# Mutating a nanobody against a Cuniculiplasma PRC-barrel protein

The target was a PRC-barrel domain-containing protein from Cuniculiplasma.

Target sequence, possibly a single domain: MNYIAMTLKRLKKVSGKSIATSDGRIVGRIVDFITDEGTGSIMEILAVPAPGKIENLKKDMDGRYIIPYSIVRPGQDFLVVDAEKLRRLK

Starting nanobody, numbered sequentially along the chain: QVQLQESGGGLVQAGGSLRLSCVASGRTISFDAMVWFRQAPGKERKFVAAILLDIERYAESVKGRFTISRDNAKNTVHLQMNSLKPEDTAVYYCHSQELGGEASYWGKGTQVTVSS

Computed backbone of the complex, before any changes:
């Protein structure tokens, strides 16, 4: 069992709110989301970071990752950030 | 074909309660962002409450009075509305926003009328 697979299994045991990249990197745990004030549409998901660095993700004042809703999709046991779309963020 | 069906609206006196339901068919909504909106006559549609997984957000005007919830086994989202006021009178719409933003779906709405 490789390190990434072991890490994902631990996140599954702790919370169903875990989020990881499609290429197997652990992002963190989902704690909130942001809506557009005008439309009420959900725009971003906020996650407390797991150890490690995820490129191209901004953090809020509390150190939580700000993850665009448009790059996230459901996985079997947790939410998944599309790694290709993540690489294309500015 | 995806359909959202709201129910539970009606006429109620101020201070009363109503429970709205939104049942989805044609897709499983467990991972969708589910949102309640409302539209009073002649007004723009306004955000009321949203739920993603078990994380809830509320418009300030309803915070403490309304509770959004989901029942994934029944593919249903609820809006419990307590301490209703005449200004809550509106058509209430259920909205499903697919994770990843690829598509969204609207219900046909249910009328809520709060009399003084």
């Amino acid at each position: 069992m490789n390190y990434i697979a072991m890490t994902l299994k631990r996140l599954k045991k702790v919370s169903g709110k875990s989020i990881a990249t499609s290429d197997g990197r652990i992002v963190g745990r989902i704690v909130d989301f942001i809506t557009d004030e005008g439309t009420g549409s959900i725009m971003e998901i906020l996650a407390v970071p797991a150890p490690g660095k995820i490129e191209n993700l901004k953090k809020d004042m509390d150190g939580r990752y700000i993850i665009p809703y448009s790059i996230v999709r459901p996985g079997q046991d947790f939410l998944v950030v599309d790694a290709e779309k993540l690489r294309r963020l500015k | 074909q995806v359909q959202l069906q709201e129910s539970g609206g009606g006429l109620v006196q101020a201070g009363g309660s109503l429970r709205l339901s939104c049942v989805a068919s044609g897709r499983t909504i467990s991972f969708d962002a589910m949102v309640w909106f409302r539209q009073a006559p002649g007004k723009e549609r306004k955000f009321v409450a949203a739920i993603l997984l078990d994380i809830e957000r509320y418009a300030e005007s309803v915070k403490g009075r309304f509770t959004i919830s989901r029942d994934n086994a029944k593919n249903t989202v609820h809006l419990q509305m307590n301490s209703l006021k005449p200004e809550d009178t509106a058509v209430y719409y259920c909205h499903s926003q697919e994770l990843g933003g690829e598509a969204s779906y609207w219900g046909k709405g249910t009328q809520v009328t709060v009399s003084s």

All structures and outcomes below were predicted computationally, and none was tested by experiment.

## G to R at position 100

In the starting design, the first parent, G100 of the binder's CDR3 formed backbone-to-backbone hydrogen bonds with target Y69 and V72. Changing it to arginine gave a predicted loss, and the parent was kept. R100 lay against target P74 but made neither bond, suggesting that the close backbone approach depended on glycine's small size or flexibility.

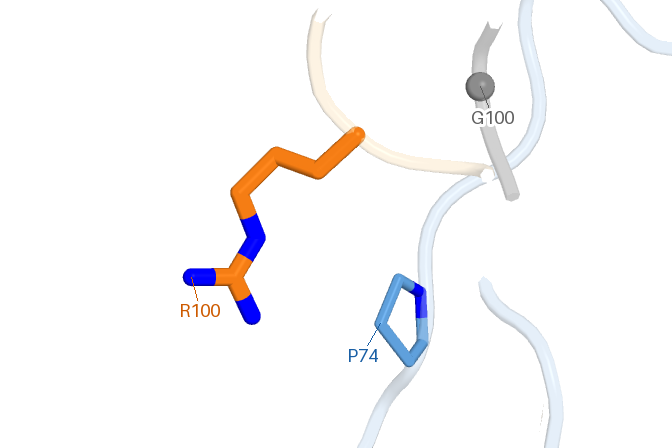
G to R at position 100 near target P74, with the old binder overlaid on the new pose, the old side chain in gray, the new one in orange and target residues in blue. Dashes in these pictures mark polar contacts in a single prediction; the text follows the consensus of the predictions, so the two can differ.

## L to P at position 99

The neighboring CDR3 residue, L99, touched target Y69, V72, R73, P74 and L79, and its backbone hydrogen-bonded to Y69. Proline here produced a large predicted gain, and this candidate became the parent.

P99 retained only the packing on R73, P74 and L79. Binder F31 reached target D77 and F78, while binder A33 lost its hydrogen bond to Y69 and binder L52 left target I45 and Y69. Proline restricts backbone rotation, so it may have held the loop in a shape suited to this surface.

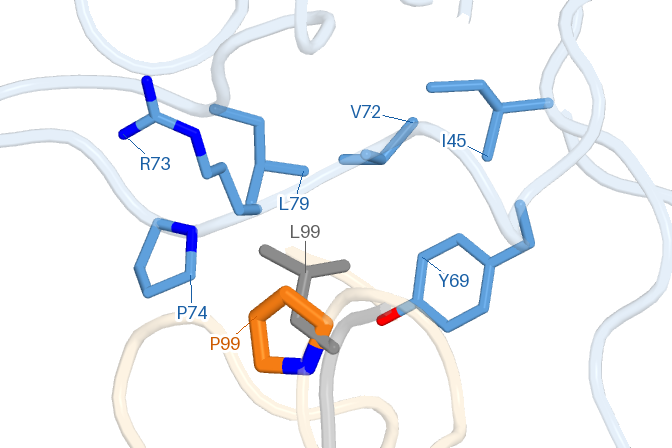
L to P at position 99, with target I45, Y69, V72, R73, P74 and L79.

## G to H at position 100

Binder G100, still bonded to the backbone of target Y69 and V72, was next changed to histidine. The result was a predicted loss. H100 kept the V72 bond and rested on target R73, but gave up the Y69 bond. Although binder A33 and Q97 gained hydrogen bonds to Y69, a side chain again seemed hard to accommodate here.

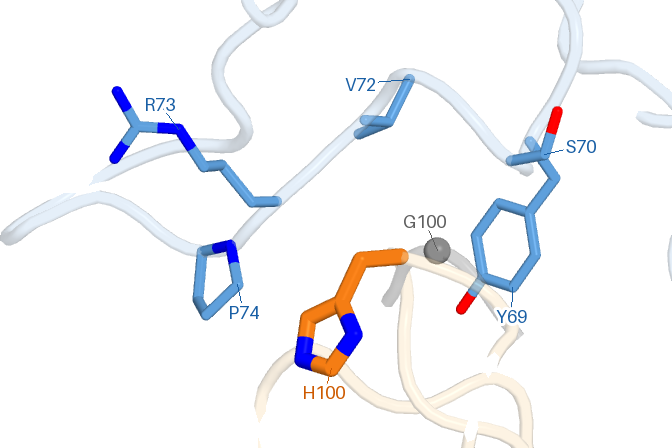
G to H at position 100, with target Y69, S70, V72, R73 and P74.

## R to F at position 57

In CDR2, R57 formed a salt bridge with target D32, hydrogen-bonded to the backbone of target F33 and lay against that residue. Phenylalanine brought a large predicted loss. F57 still touched D32 and F33, but its ring offered neither a charge nor a hydrogen-bond donor, which probably left the target's polar groups without a partner.

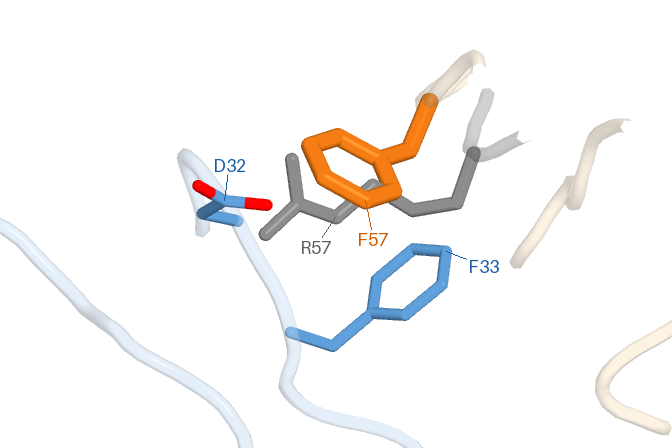
R to F at position 57, with target D32 and F33.

## E to D at position 98

E98 in CDR3 only grazed target Y69. Shortening it to aspartate led to a predicted loss, so the parent stood. D98 grazed Y69 in the same way, and the contacts did not explain the difference.

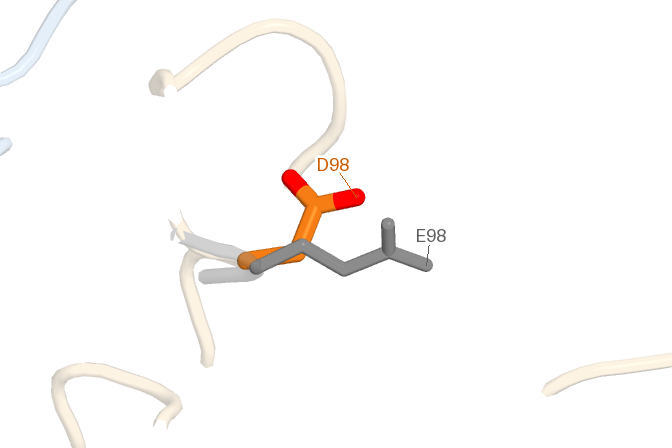
E to D at position 98, with no target residue near enough to be drawn.

## I to Y at position 55

I55 in CDR2 lay across target K17 and the strand from I30 to F33. The tyrosine candidate showed a predicted loss. Y55 covered the same strand and hydrogen-bonded to the I30 backbone, but no longer touched K17. A large, flat ring may have fitted this patch less well than an aliphatic side chain.

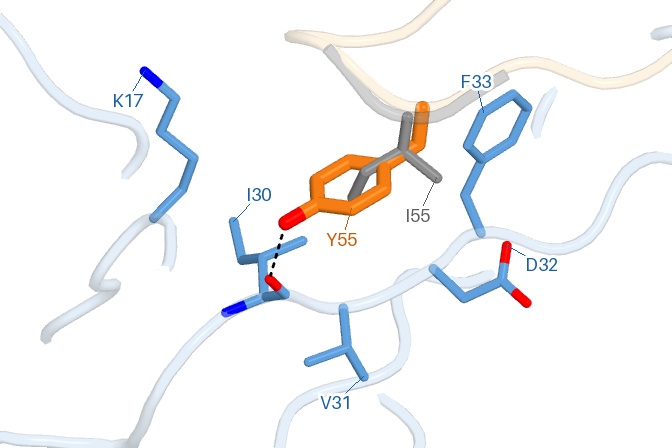
I to Y at position 55, with target K17, I30, V31, D32 and F33.

## F to Q at position 31 and R to K at position 57

F31 in CDR1 rested on target D77, F78 and L79, while binder R57 engaged target D32 and F33. Together, glutamine and lysine at these positions yielded a predicted gain, and both were carried forward.

Q31 touched target P74 and L79 and hydrogen-bonded to the backbone of G75. K57 preserved the salt bridge, hydrogen bond and packing of the arginine, while binder G100 lost its bond to target Y69. A polar side chain plausibly suited the exposed loop backbone at G75, but neither mutation was tested alone.

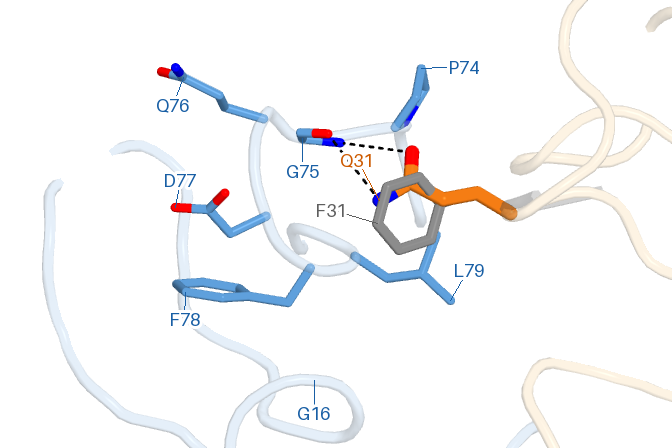
F to Q at position 31, with target G16, P74, G75, Q76, D77, F78 and L79.

## I to L at position 55

Binder I55, now touching only the target strand from I30 to F33, was exchanged for leucine. The prediction was essentially unchanged, and isoleucine stayed. L55 covered the same strand and also reached target K17. Either aliphatic shape apparently served.

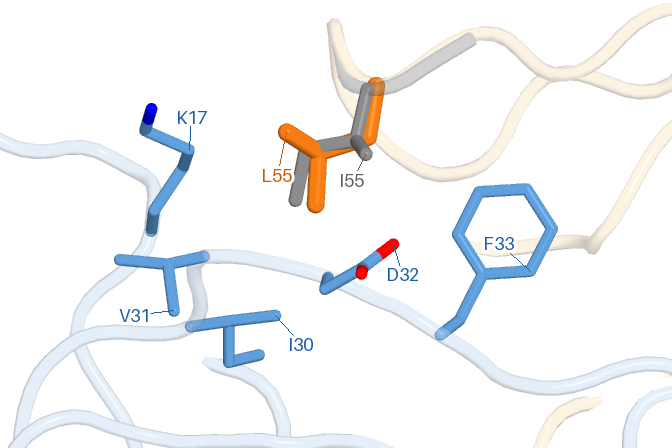
I to L at position 55, with target K17, I30, V31, D32 and F33.

## I to N at position 51

I51 in CDR2 made only marginal contact with target F33. Asparagine caused a predicted loss. N51 had no consistent target contact, and the salt bridge between binder D54 and target K17 disappeared. Position 51 usually faces a nanobody's core, so a polar residue may have unsettled the loop.

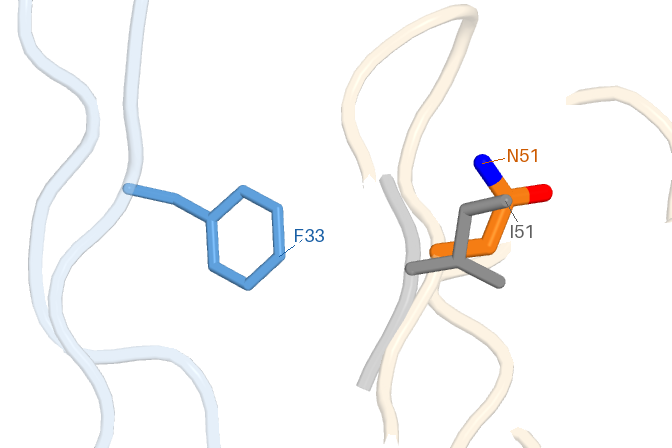
I to N at position 51, with target F33.

## E to D at position 102

E102 in CDR3 brushed target K85. Aspartate gave neither a clear predicted gain nor a loss, and was not retained. D102 made no lasting contact with the target, suggesting that the approach to K85 had contributed little.

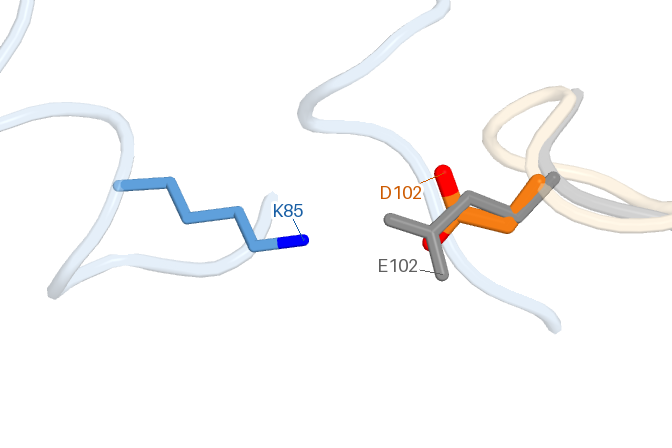
E to D at position 102, with target K85.

## A to M at position 33 and E to M at position 98

A33 in CDR1 sat against target I42, and binder E98 grazed target Y69. With methionine at both positions, the candidate registered a predicted loss. M33 extended to target F33 and T35 as well as I42, while M98 remained peripheral. Crowding at 33 or the lost charge at 98 could have been responsible.

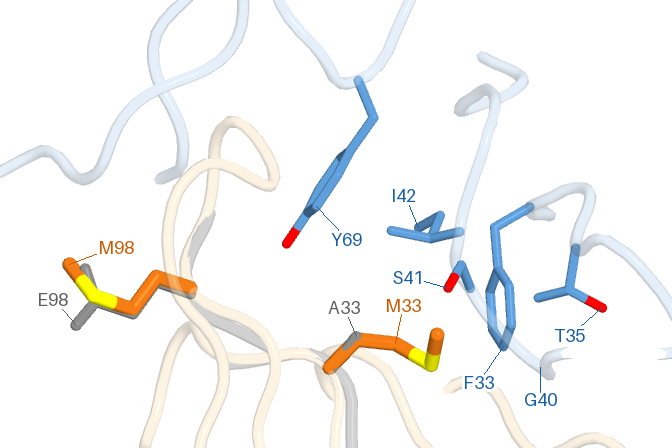
A to M at position 33 and E to M at position 98, with target F33, T35, G40, S41, I42 and Y69.

## Q to I at position 97

Q97 in CDR3 packed against target I42 and Y69 and hydrogen-bonded to the I42 backbone. Isoleucine delivered a predicted gain and entered the parent. I97 lost the hydrogen bond and only lightly touched target G40, I42 and Y69, so the contacts did not account for the gain. A beta-branched residue may have steadied the strand leading into CDR3.

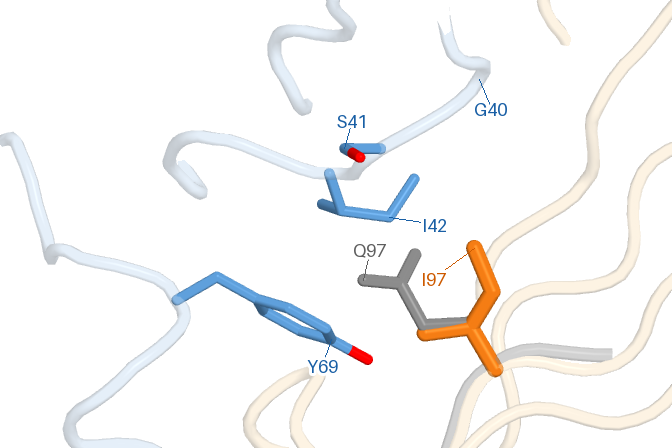
Q to I at position 97, with target G40, S41, I42 and Y69.

## Q to S at position 31 and G to Y at position 100

Binder Q31 touched target P74 and L79 and bonded to G75, while binder G100 bonded to the backbone of target V72. Substituting serine and tyrosine, respectively, resulted in a large predicted loss.

S31 kept P74 and G75 but left L79, as did binder P99. Y100 kept the V72 bond, packed on target I71, V72, R73 and K85, and hydrogen-bonded to D82. The loss was consistent with the earlier replacements of G100, although serine may have shared the blame.

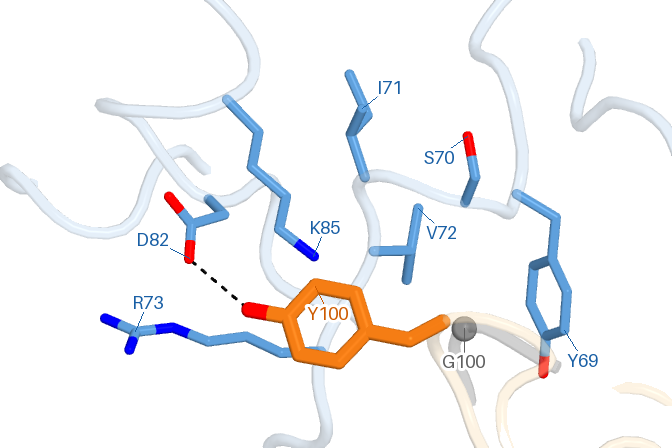
G to Y at position 100, with target Y69, S70, I71, V72, R73, D82 and K85.

## L to F at position 52 and E to G at position 98

L52 in CDR2 touched target F33, and binder E98 skimmed target Y69. Phenylalanine at 52 with glycine at 98 produced a predicted loss. F52 additionally reached target I42, I45, Y69 and L79, and the G98 backbone bonded to Y69, but binder Q31 left target P74. The ring may have displaced its neighbors, or glycine may have loosened CDR3.

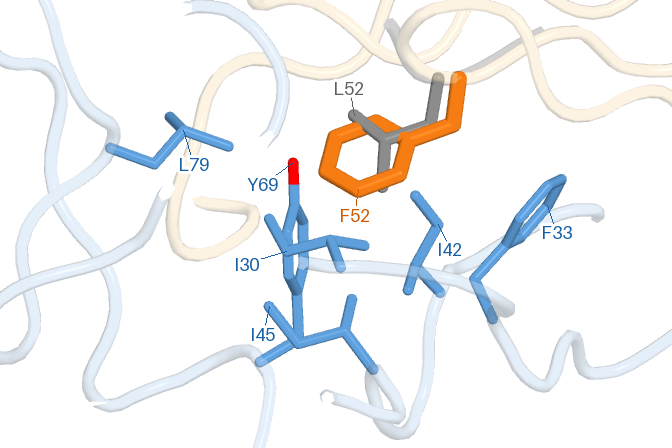
L to F at position 52, with target I30, F33, I42, I45, Y69 and L79.

## Y to L at position 58

Y58 in CDR2 lay just within reach of target E37. Leucine left the prediction about level, and the parent was retained. L58 had no stable target contact, so the tyrosine's slight touch was probably dispensable.

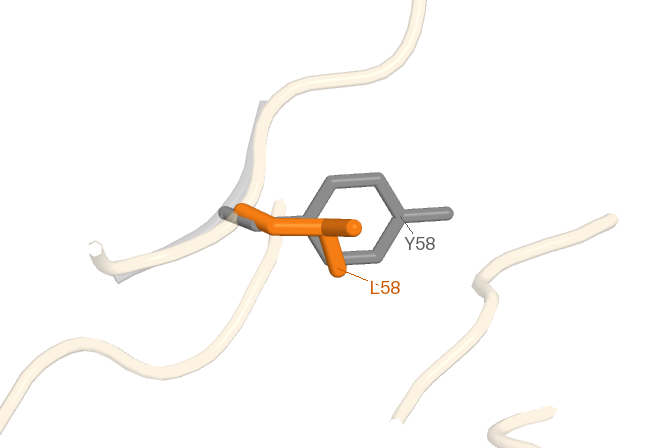
Y to L at position 58, with no target residue near enough to be drawn.

## I to L at position 97 and G to V at position 101

In CDR3, I97 lightly touched target G40, I42 and Y69, and G101 brushed Y69. A large predicted loss followed their replacement by leucine and valine. L97 packed on target S41 and I42 and bonded to Y69 through its backbone, while V101 met target Y69 and S70. Binder F47 lost contact with target E37. Either mutation could have distorted the loop.

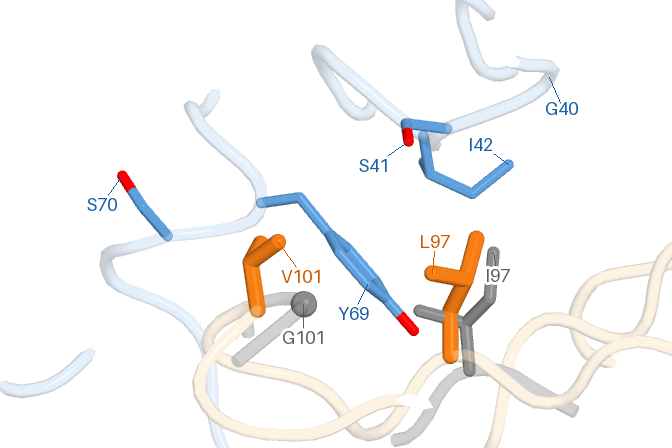
I to L at position 97 and G to V at position 101, with target G40, S41, I42, Y69 and S70.

## P to I at position 99

Binder P99 rested on target R73, P74 and L79. Changing it to isoleucine incurred a large predicted loss. I99 kept those contacts and added target Y69 and V72, much like the original leucine. This supported the inference that proline's backbone constraint mattered more than the area covered.

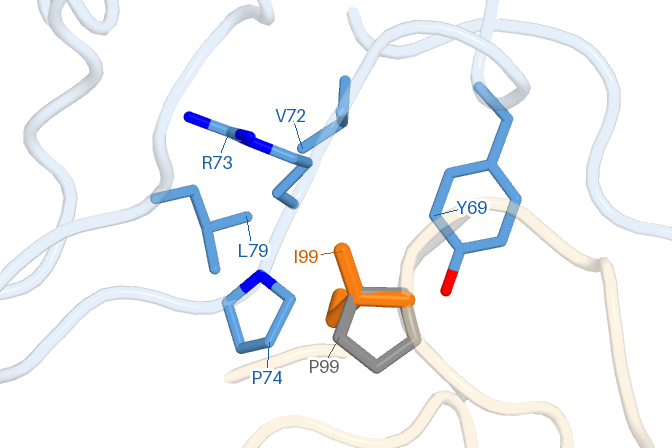
P to I at position 99, with target Y69, V72, R73, P74 and L79.

## L to W at position 52

Binder L52, which packed on target F33, was now mutated alone, to tryptophan. The outcome was a large predicted loss. W52 spread over target I30, F33, I45, Y69 and L79, but binder D54 lost its salt bridge to K17, binder I55 left I30, and binder P99 left L79. The bulky ring probably pushed these neighbors out of position.

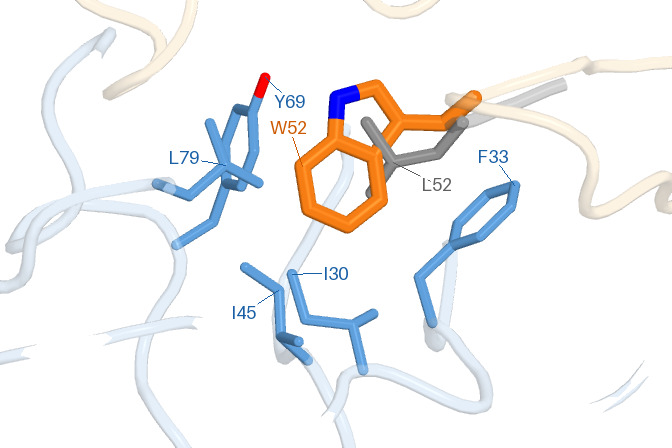
L to W at position 52, with target I30, F33, I45, Y69 and L79.

## T to D at position 28

T28 in CDR1 had no persistent contact with the target. Aspartate made no appreciable predicted difference and was not adopted. D28 also stayed clear of the target, which probably explained why the added charge was tolerated.

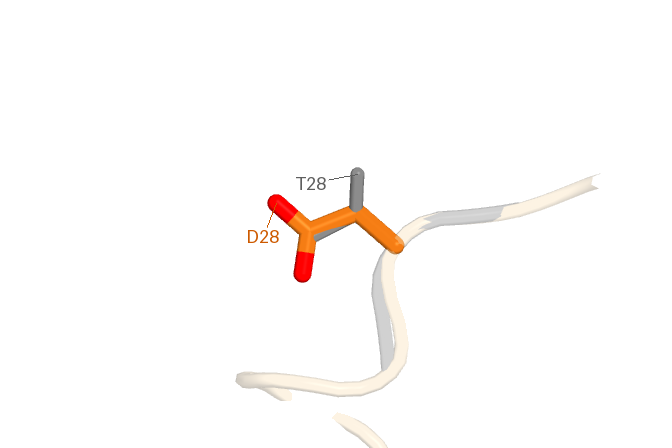
T to D at position 28, with no target residue near enough to be drawn.

## The final design and what the target favored

The best design carried F to Q at position 31, R to K at position 57, Q to I at position 97 and L to P at position 99. It represented a large predicted gain over the start, with a confidently modelled interface.

Final sequence: QVQLQESGGGLVQAGGSLRLSCVASGRTISQDAMVWFRQAPGKERKFVAAILLDIEKYAESVKGRFTISRDNAKNTVHLQMNSLKPEDTAVYYCHSIEPGGEASYWGKGTQVTVSS

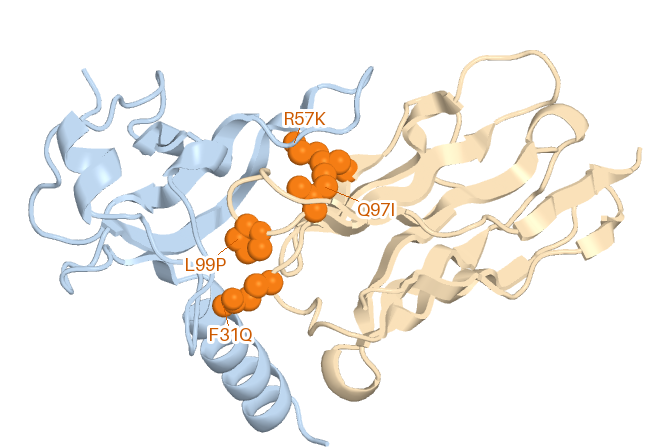
The final complex, with the target in pale blue, the binder in pale orange and the side chains that differ from the start as orange spheres.

Along the target strand from I30 to F33, the predictions favored a positively charged hydrogen-bond donor at binder position 57, facing D32, and a medium-sized aliphatic residue at 55. Binder A50, L52 and L53 completed this patch, and D54 paired with target K17. Nearby, binder A33 met target I42, and framework F37 and F47 covered target E37, T39 and G40.

Along the target loop from V72 to L79, the predictions favored proline at binder position 99 and glycine at 100. Glutamine at 31, adopted together with K57, reached the G75 backbone. Isoleucine was preferred at 97 and 51, despite little direct contact.

The predictions argued against losing the charge at 57, placing aromatic rings at 52 or 55, replacing P99, or adding bulk at 100. Larger side chains often touched more of this target yet fared worse, so the modelled preference was for compact residues that preserved the loops' fit.